Student: The site on this gammaproteobacterial NrdH-redoxin sets acidic side chains right beside leucines and aromatic rings. How does an antibody Fv cover the greasy parts without stranding a charge?

The target is: MTPTLTVLSRPDCELCEYLGLALQQHLQGRAALVWRDVDEREDWQRRYGLKIPVVLDANGLVVMSGTFDAARLPPALR

The starting Fv is: VH: QVQLVQSGAEVKKPGASVKVSCKASGYSLFNYLMHWVRQAPGQRPEWMGWILTDLDVKKYSQKFQDRVNLTRDTSASTVFMELINLRFEDTAIYYCIRLRGNPPWGQGTLVTVSS VL: EIVLTQSPLSLPVTLGQPASISCRSSQDVRNFNGINYLNWFQQRPGQSPRRLIYKASNRDSGVPDRFSGSGSGTDFTLRISRVEAEDIGVYYCMQSKNLILTFGQGTRLEIK

Co-folded model of the target and the binder:
Amino acid sequence: MTPTLTVLSRPDCELCEYLGLALQQHLQGRAALVWRDVDEREDWQRRYGLKIPVVLDANGLVVMSGTFDAARLPPALR
Amino acid sequence: QVQLVQSGAEVKKPGASVKVSCKASGYSLFNYLMHWVRQAPGQRPEWMGWILTDLDVKKYSQKFQDRVNLTRDTSASTVFMELINLRFEDTAIYYCIRLRGNPPWGQGTLVTVSS
Amino acid sequence: EIVLTQSPLSLPVTLGQPASISCRSSQDVRNFNGINYLNWFQQRPGQSPRRLIYKASNRDSGVPDRFSGSGSGTDFTLRISRVEAEDIGVYYCMQSKNLILTFGQGTRLEIK
């Protein structure tokens, strides 16, 4: 199965668009990106609403936030 | 309301460089992306690149990547576009753009390259 | 690279009549979030471009309601319901998908 990364974002977030582009270019299909609005869930909004973009792994753990850093990806995706 | 105010017009010789400033007047700006475009006489605007002001992250168009440098001074809410090794065809009005701004365009800076 | 093609390039109109300008994109301008990253700008001679429309159909602050934008994906239209003398200028579409800007050729609107 292709691993999944969730990108928490909002509409009109240029930093979120930057991070997503950097991820797509680096990953080249090795992981699927699922885009979600941070405001969809109250717990996401409280924890991440001021920190977007935030990238979560399949277990909901934060992989990176703000800027792209390939070293923060799981080793198989670096 | 944030306004973009650019530095004044410049006349340069071929081979020189120019550094155009763009100051965001108003509240402190964080996590904004500033584009630069130029418009030669009678031509459509042409994208040069962008800088993300908080993180000093940049992207340049392929055409300009060897000659353009975008920098910022976050304490002054100012970004800079430097274009080196100027040629006659670099004569244009240079604009900073913040797409989420209102107005989104700076007033423009005419750079004239002549011998 | 996303290429925008405007039609017509020259648009003579009679005052008070409607006008339409087409912008066709070589690729879908919607990003992963479904937003159409398509803008319309008006440029009067000697002036900075003025934004009229963003996200394909949203009028910018202070833009008269005779201007409207429509379309999605690859085909977009700017409409002026009733052309006024101050509408003379060059109109550009611009896309910002993936944070790369490209512009259409421009449409020169003239009063005939």

Tutor: Burying a carboxylate costs it its water, so a polar partner usually has to compensate. Here D12 lies in a loop, E14, L15, E17, Y18 and L21 in a helix, and W35 on a strand. Those unprefixed residues are the target's, while H: and L: mark the antibody's heavy and light chains, each numbered sequentially. All structures and outcomes here come from a predictive model, and real binding may differ. Each round is compared with the parent sequence, the best design so far.

Student: H:L99, in CDR-H3, only grazes E14. Does H:L99Y make the Fv bind better?

Tutor: No, predicted binding stays about the same. The tyrosine skims E14 and E17, while H:R100 loses its hydrogen bond to the D12 backbone. The ring seems to find little to hold, and leucine stays.

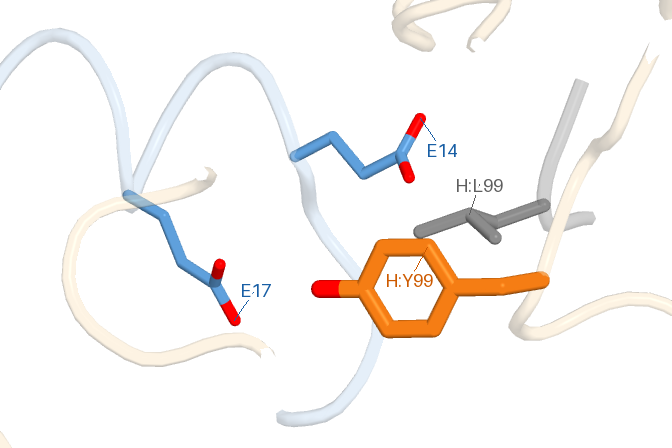
H:L99Y near E14 and E17, with the old side chain gray, the new one orange and target residues blue. Here and below, any dashes link polar atoms that lie close in one sampled model; the description keeps to bonds found in a majority of the models.

Student: L:I35, in CDR-L1, rests on P11. Assume L:I35N is introduced. Is binding predicted to drop?

Tutor: No, it's predicted to stay level. Asparagine lets go of P11 and L:N98 loses its backbone hydrogen bond to E17, but new bonds link L:Y37 to E17 and the H:L33 backbone to E14. The changes may cancel, and the parent is kept.

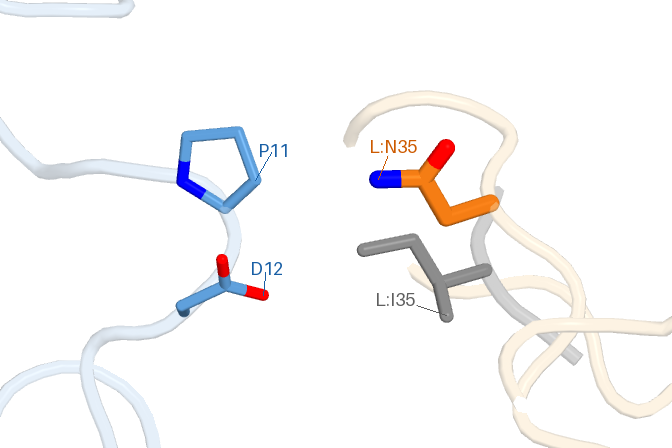
L:I35N with P11 and D12.

Student: H:N31, in CDR-H1, brushes L15. Should I expect H:N31V to leave binding intact or change it?

Tutor: Expect it to stay intact. Valine also just brushes L15, probably too lightly for extra hydrophobicity to matter, so it isn't adopted.

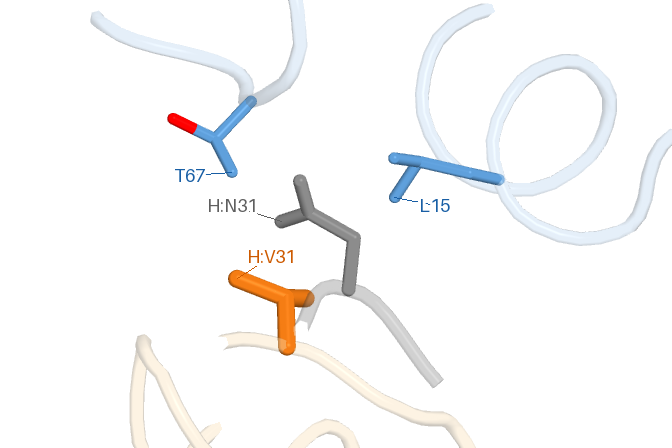
H:N31V with L15 and T67, the old binder laid onto the new pose.

Student: L:S96, in CDR-L3, is at the fringe of E17. Is L:S96N bad news for binding?

Tutor: No, the prediction is neutral. Asparagine remains on that fringe. Elsewhere H:H35 gains a hydrogen bond to E14 and H:R100 stops leaning on D12, apparently an even trade. Serine stays.

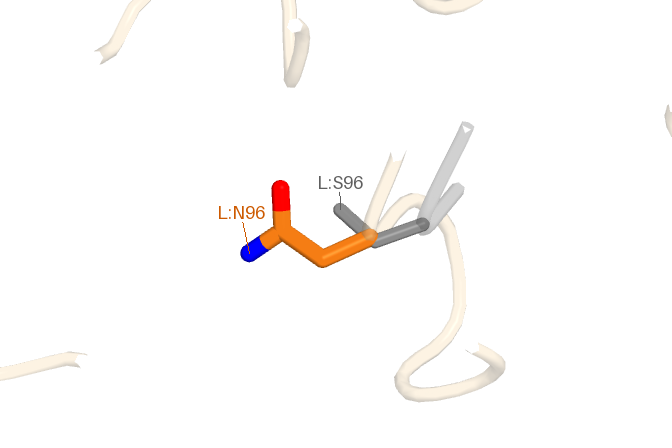
L:S96N, with no target residue close enough to draw.

Student: L:Y37, in CDR-L1, hardly reaches E17, while L:L99, in CDR-L3, sits against E14, E17 and Y18. Where does L:Y37W+L:L99Y land relative to the parent sequence?

Tutor: On par, in the model. L:W37 skims D12 and E17, and L:Y99 hydrogen-bonds to E17 and meets L21. The Fv repositions, with H:W50 and H:V57 leaving Y18 for L21 and Q25 respectively, and H:L33 leaving E14. The extra bulk seems to relocate the grip without improving it, so neither swap is kept.

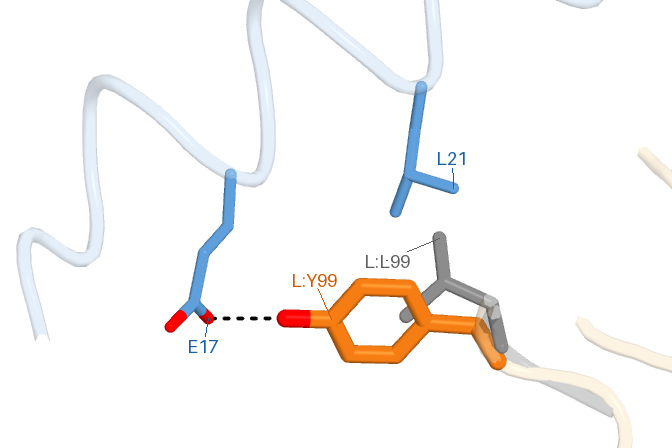
L:L99Y with E17 and L21, the old binder laid onto the new pose.

Student: H:R100, in CDR-H3, lies against D12 and E14 and hydrogen-bonds to the D12 backbone. Does H:R100Y improve binding?

Tutor: Yes, predicted binding goes up, and this becomes the parent. Tyrosine still covers D12 and E14 but hydrogen-bonds to E17 instead. As the Fv resettles, H:H35 bonds to E14, H:L99 closes on E14 and L:F32 reaches G20, though the L:I35 contact with P11 and the L:N98 bond to E17 go. A rigid ring with a polar tip may fit among these acids better than a flexible cation.

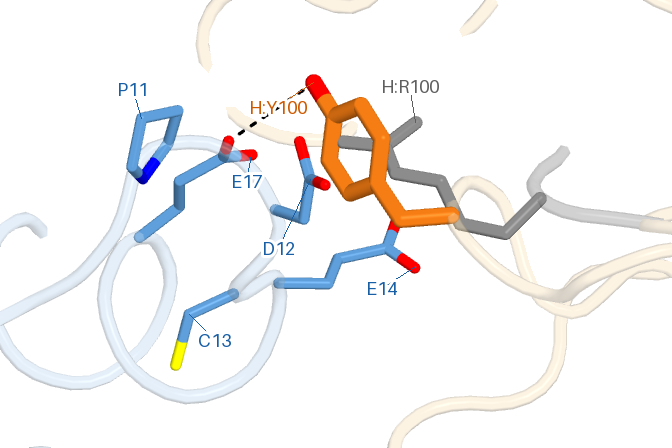
H:R100Y with P11, D12, C13, E14 and E17.

Student: So H:Y100 covers D12 and E14 and bonds to E17, while L:N98, in CDR-L3, touches L21. Assume H:Y100H+L:N98D. Is binding predicted to drop?

Tutor: Yes, it's predicted to drop, so the parent stands. Histidine keeps D12 and E14 but lacks the bond to E17, and L:D98 still touches L21. H:H35 and H:L99 both lose their hold on E14, although the H:L33 backbone bonds to it. Histidine's shorter reach is a plausible cause, but the two swaps aren't separated.

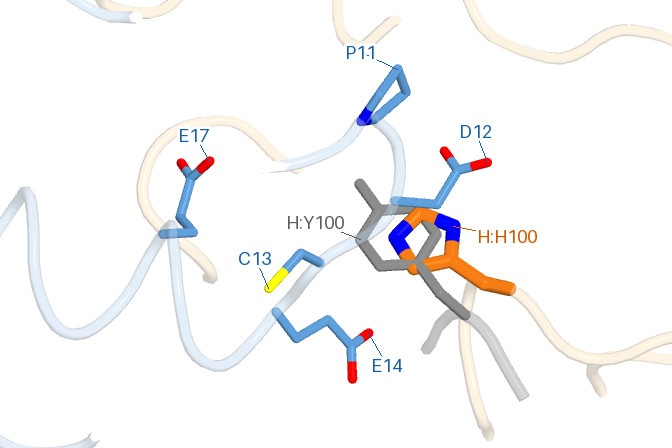
H:Y100H with P11, D12, C13, E14 and E17.

Student: L:F32, in CDR-L1, spreads over G20, L21, Q24 and W35. Should I expect L:F32I to change binding?

Tutor: No, it's predicted to leave binding intact. Isoleucine makes only glancing contact with Q24 and W35, and the contacts don't explain why that costs nothing. Phenylalanine stays in the parent.

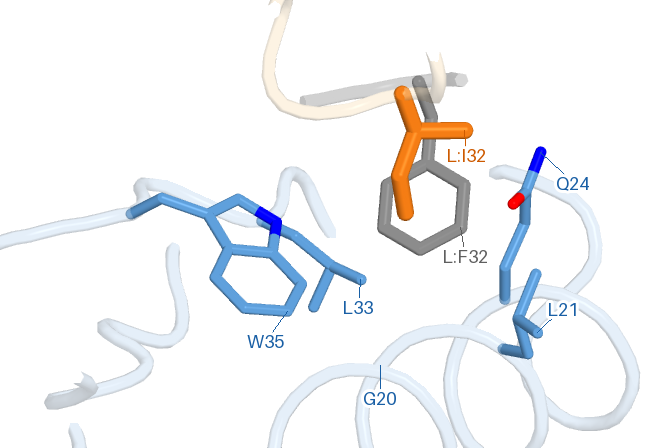
L:F32I with G20, L21, Q24, L33 and W35.

Student: H:L33, in CDR-H1, touches E14, and L:R30, in CDR-L1, has no lasting contact. L:F32 still covers its patch by W35, and L:N98 touches L21. Is H:L33F+L:R30K+L:F32I+L:N98D bad news?

Tutor: No, good news: predicted binding rises, and all four enter the parent. H:F33 spans E14, L15 and Y18, L:K30 stays clear of the target, L:I32 meets G20 and W35, and L:D98 keeps L21. The larger ring's reach across the helix is an appealing explanation, but no swap can take sole credit.

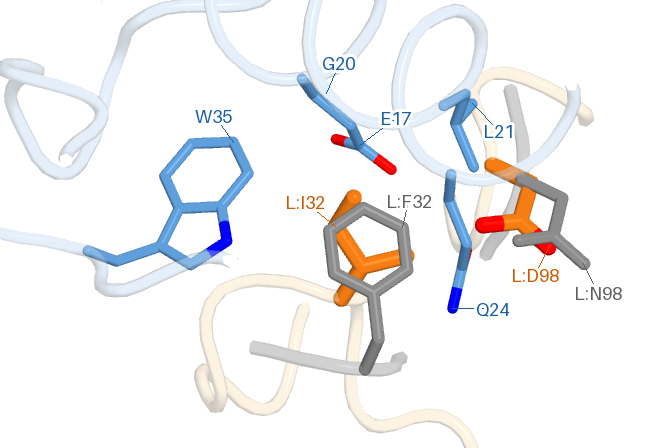
L:F32I+L:N98D with E17, G20, L21, Q24 and W35.

Student: H:W50, in CDR-H2, lies against Y18. Where does H:W50F land relative to the parent sequence?

Tutor: Below it, by prediction, so tryptophan stays. Phenylalanine loses steady contact with the target. H:V57 moves onto Y18, but H:L52 slips off L15 and H:L55 off T67. The larger indole probably both reaches Y18 and braces its loop.

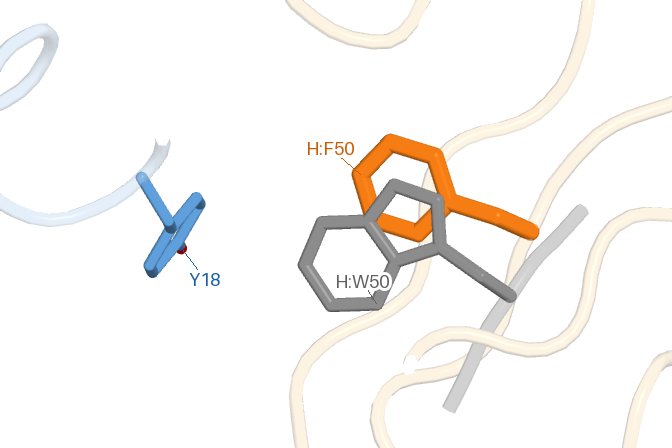
H:W50F with Y18.

Student: In that same loop, H:L55 touches T67 and H:V57 grazes Y18. Does H:L55K+H:V57I make it bind better?

Tutor: No, computed binding stays about the same. Lysine still touches T67, perhaps through its aliphatic stem, and isoleucine still grazes Y18. This edge looks tolerant, and the parent is unchanged.

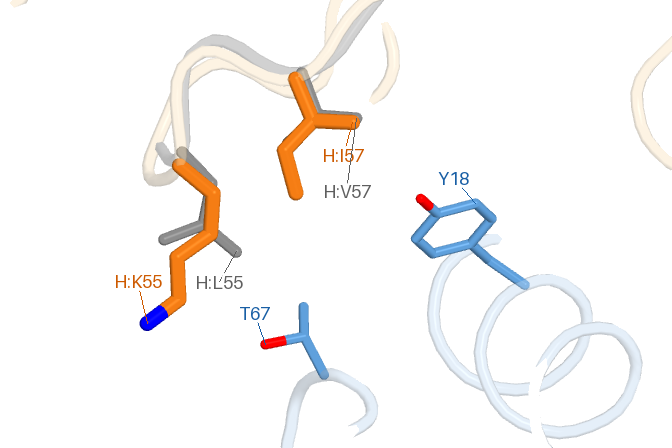
H:L55K+H:V57I with Y18 and T67.

Student: H:F33 spans E14, L15 and Y18, and L:N31, in CDR-L1, lightly touches E17. Assume H:F33Y+L:N31Y. Is binding predicted to drop?

Tutor: Yes, steeply, and both are discarded. The model can't place the Fv reliably, so there are no new contacts to read. A hydroxyl might crowd the helix, or the new light-chain ring might clash near E17, but either is conjecture.

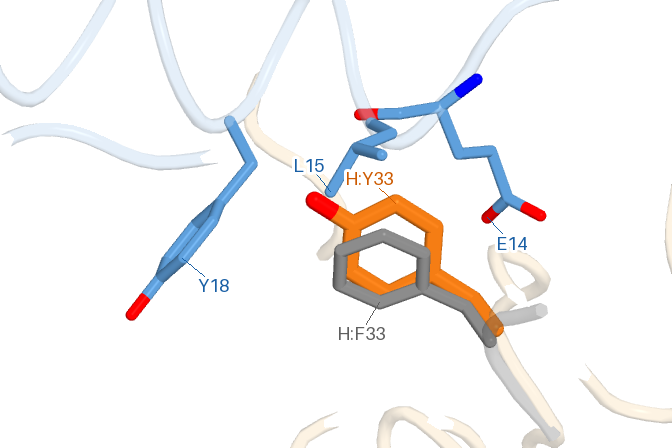
H:F33Y with E14, L15 and Y18, the variant laid onto the earlier design's pose.

Student: L:N33, in CDR-L1, leans on W35. Should I expect L:N33M to leave binding intact or change it?

Tutor: Change it for the better, the model says, and it joins the parent. Methionine also lies on W35, while neighboring L:I32 gains contact with E17 and a backbone hydrogen bond to W35. A flexible, nonpolar side chain likely suits the indole better than an amide, letting the loop settle closer.

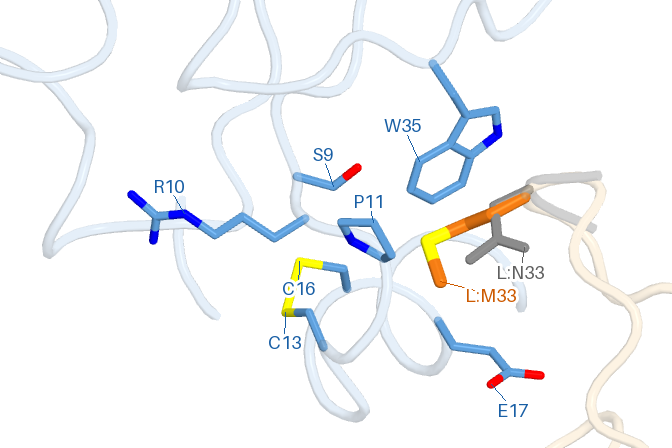
L:N33M with S9, R10, P11, C13, C16, E17 and W35.

Student: H:Y32, in CDR-H1, has no stable contact, and L:Y37 now hydrogen-bonds to the P11 backbone. Is H:Y32N+L:Y37A bad news for binding?

Tutor: No, predicted binding rises sharply, and the parent takes both. Neither new residue holds on to the target, and a hydrogen bond is gone, so the contacts don't explain the gain. Removing bulk may let the loops seat better, but which swap matters is unresolved.

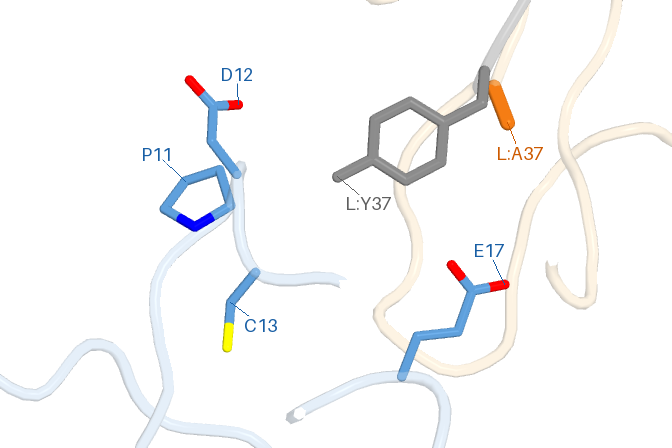
L:Y37A with P11, D12, C13 and E17.

Student: H:H35, in CDR-H1, hydrogen-bonds to E14. Where does H:H35K land relative to the parent sequence?

Tutor: On par, as modelled. Lysine forms a salt bridge with E14, but H:L99 loses contact with E14 and L:K55 loses its salt bridge to D12. One ion pair seems to replace another, and histidine stays.

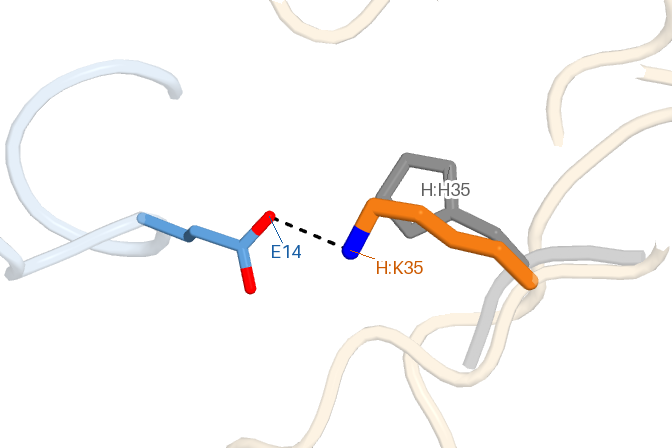
H:H35K with E14.

Student: Which design is best overall?

Tutor: The parent we now hold, which carries H:Y32N+H:L33F+H:R100Y+L:R30K+L:F32I+L:N33M+L:Y37A+L:N98D. It is predicted to bind far better than the start, with a confidently modelled interface.

Its sequence is: VH: QVQLVQSGAEVKKPGASVKVSCKASGYSLFNNFMHWVRQAPGQRPEWMGWILTDLDVKKYSQKFQDRVNLTRDTSASTVFMELINLRFEDTAIYYCIRLYGNPPWGQGTLVTVSS VL: EIVLTQSPLSLPVTLGQPASISCRSSQDVKNIMGINALNWFQQRPGQSPRRLIYKASNRDSGVPDRFSGSGSGTDFTLRISRVEAEDIGVYYCMQSKDLILTFGQGTRLEIK

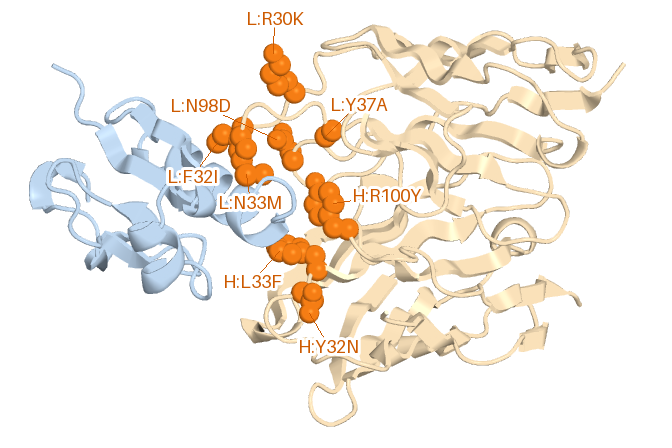
The whole final complex, with the target pale blue, the binder pale orange and side chains that differ from the start as orange spheres.

Student: So what does this target want from a binder?

Tutor: The predictions favor broad nonpolar cover of the helix: H:F33 and H:L52 over L15 and Y18, a full-sized tryptophan at H:W50 against Y18, and L:L99 along E14, E17 and Y18. Around W35 they favor L:M33, with L:I32 beside it adding a backbone hydrogen bond.

Among the acids, they prefer tyrosine to arginine at H:100, covering D12 and E14, although its bond to E17 is absent from the final model. H:H35 supplies a hydrogen bond to E14 and L:K55 a salt bridge to D12. L:D98 bonds to E17 through its backbone but brings a like charge close, so it looks tolerated rather than clearly helpful. The smaller H:N32 and L:A37 are favored as a pair.

They argue against shrinking H:W50, and against the combinations H:Y100H+L:N98D and especially H:F33Y+L:N31Y. Swaps at lightly touching positions such as H:N31 and L:S96 bring no predicted gain, and neither does a new salt bridge that comes at the cost of an existing one.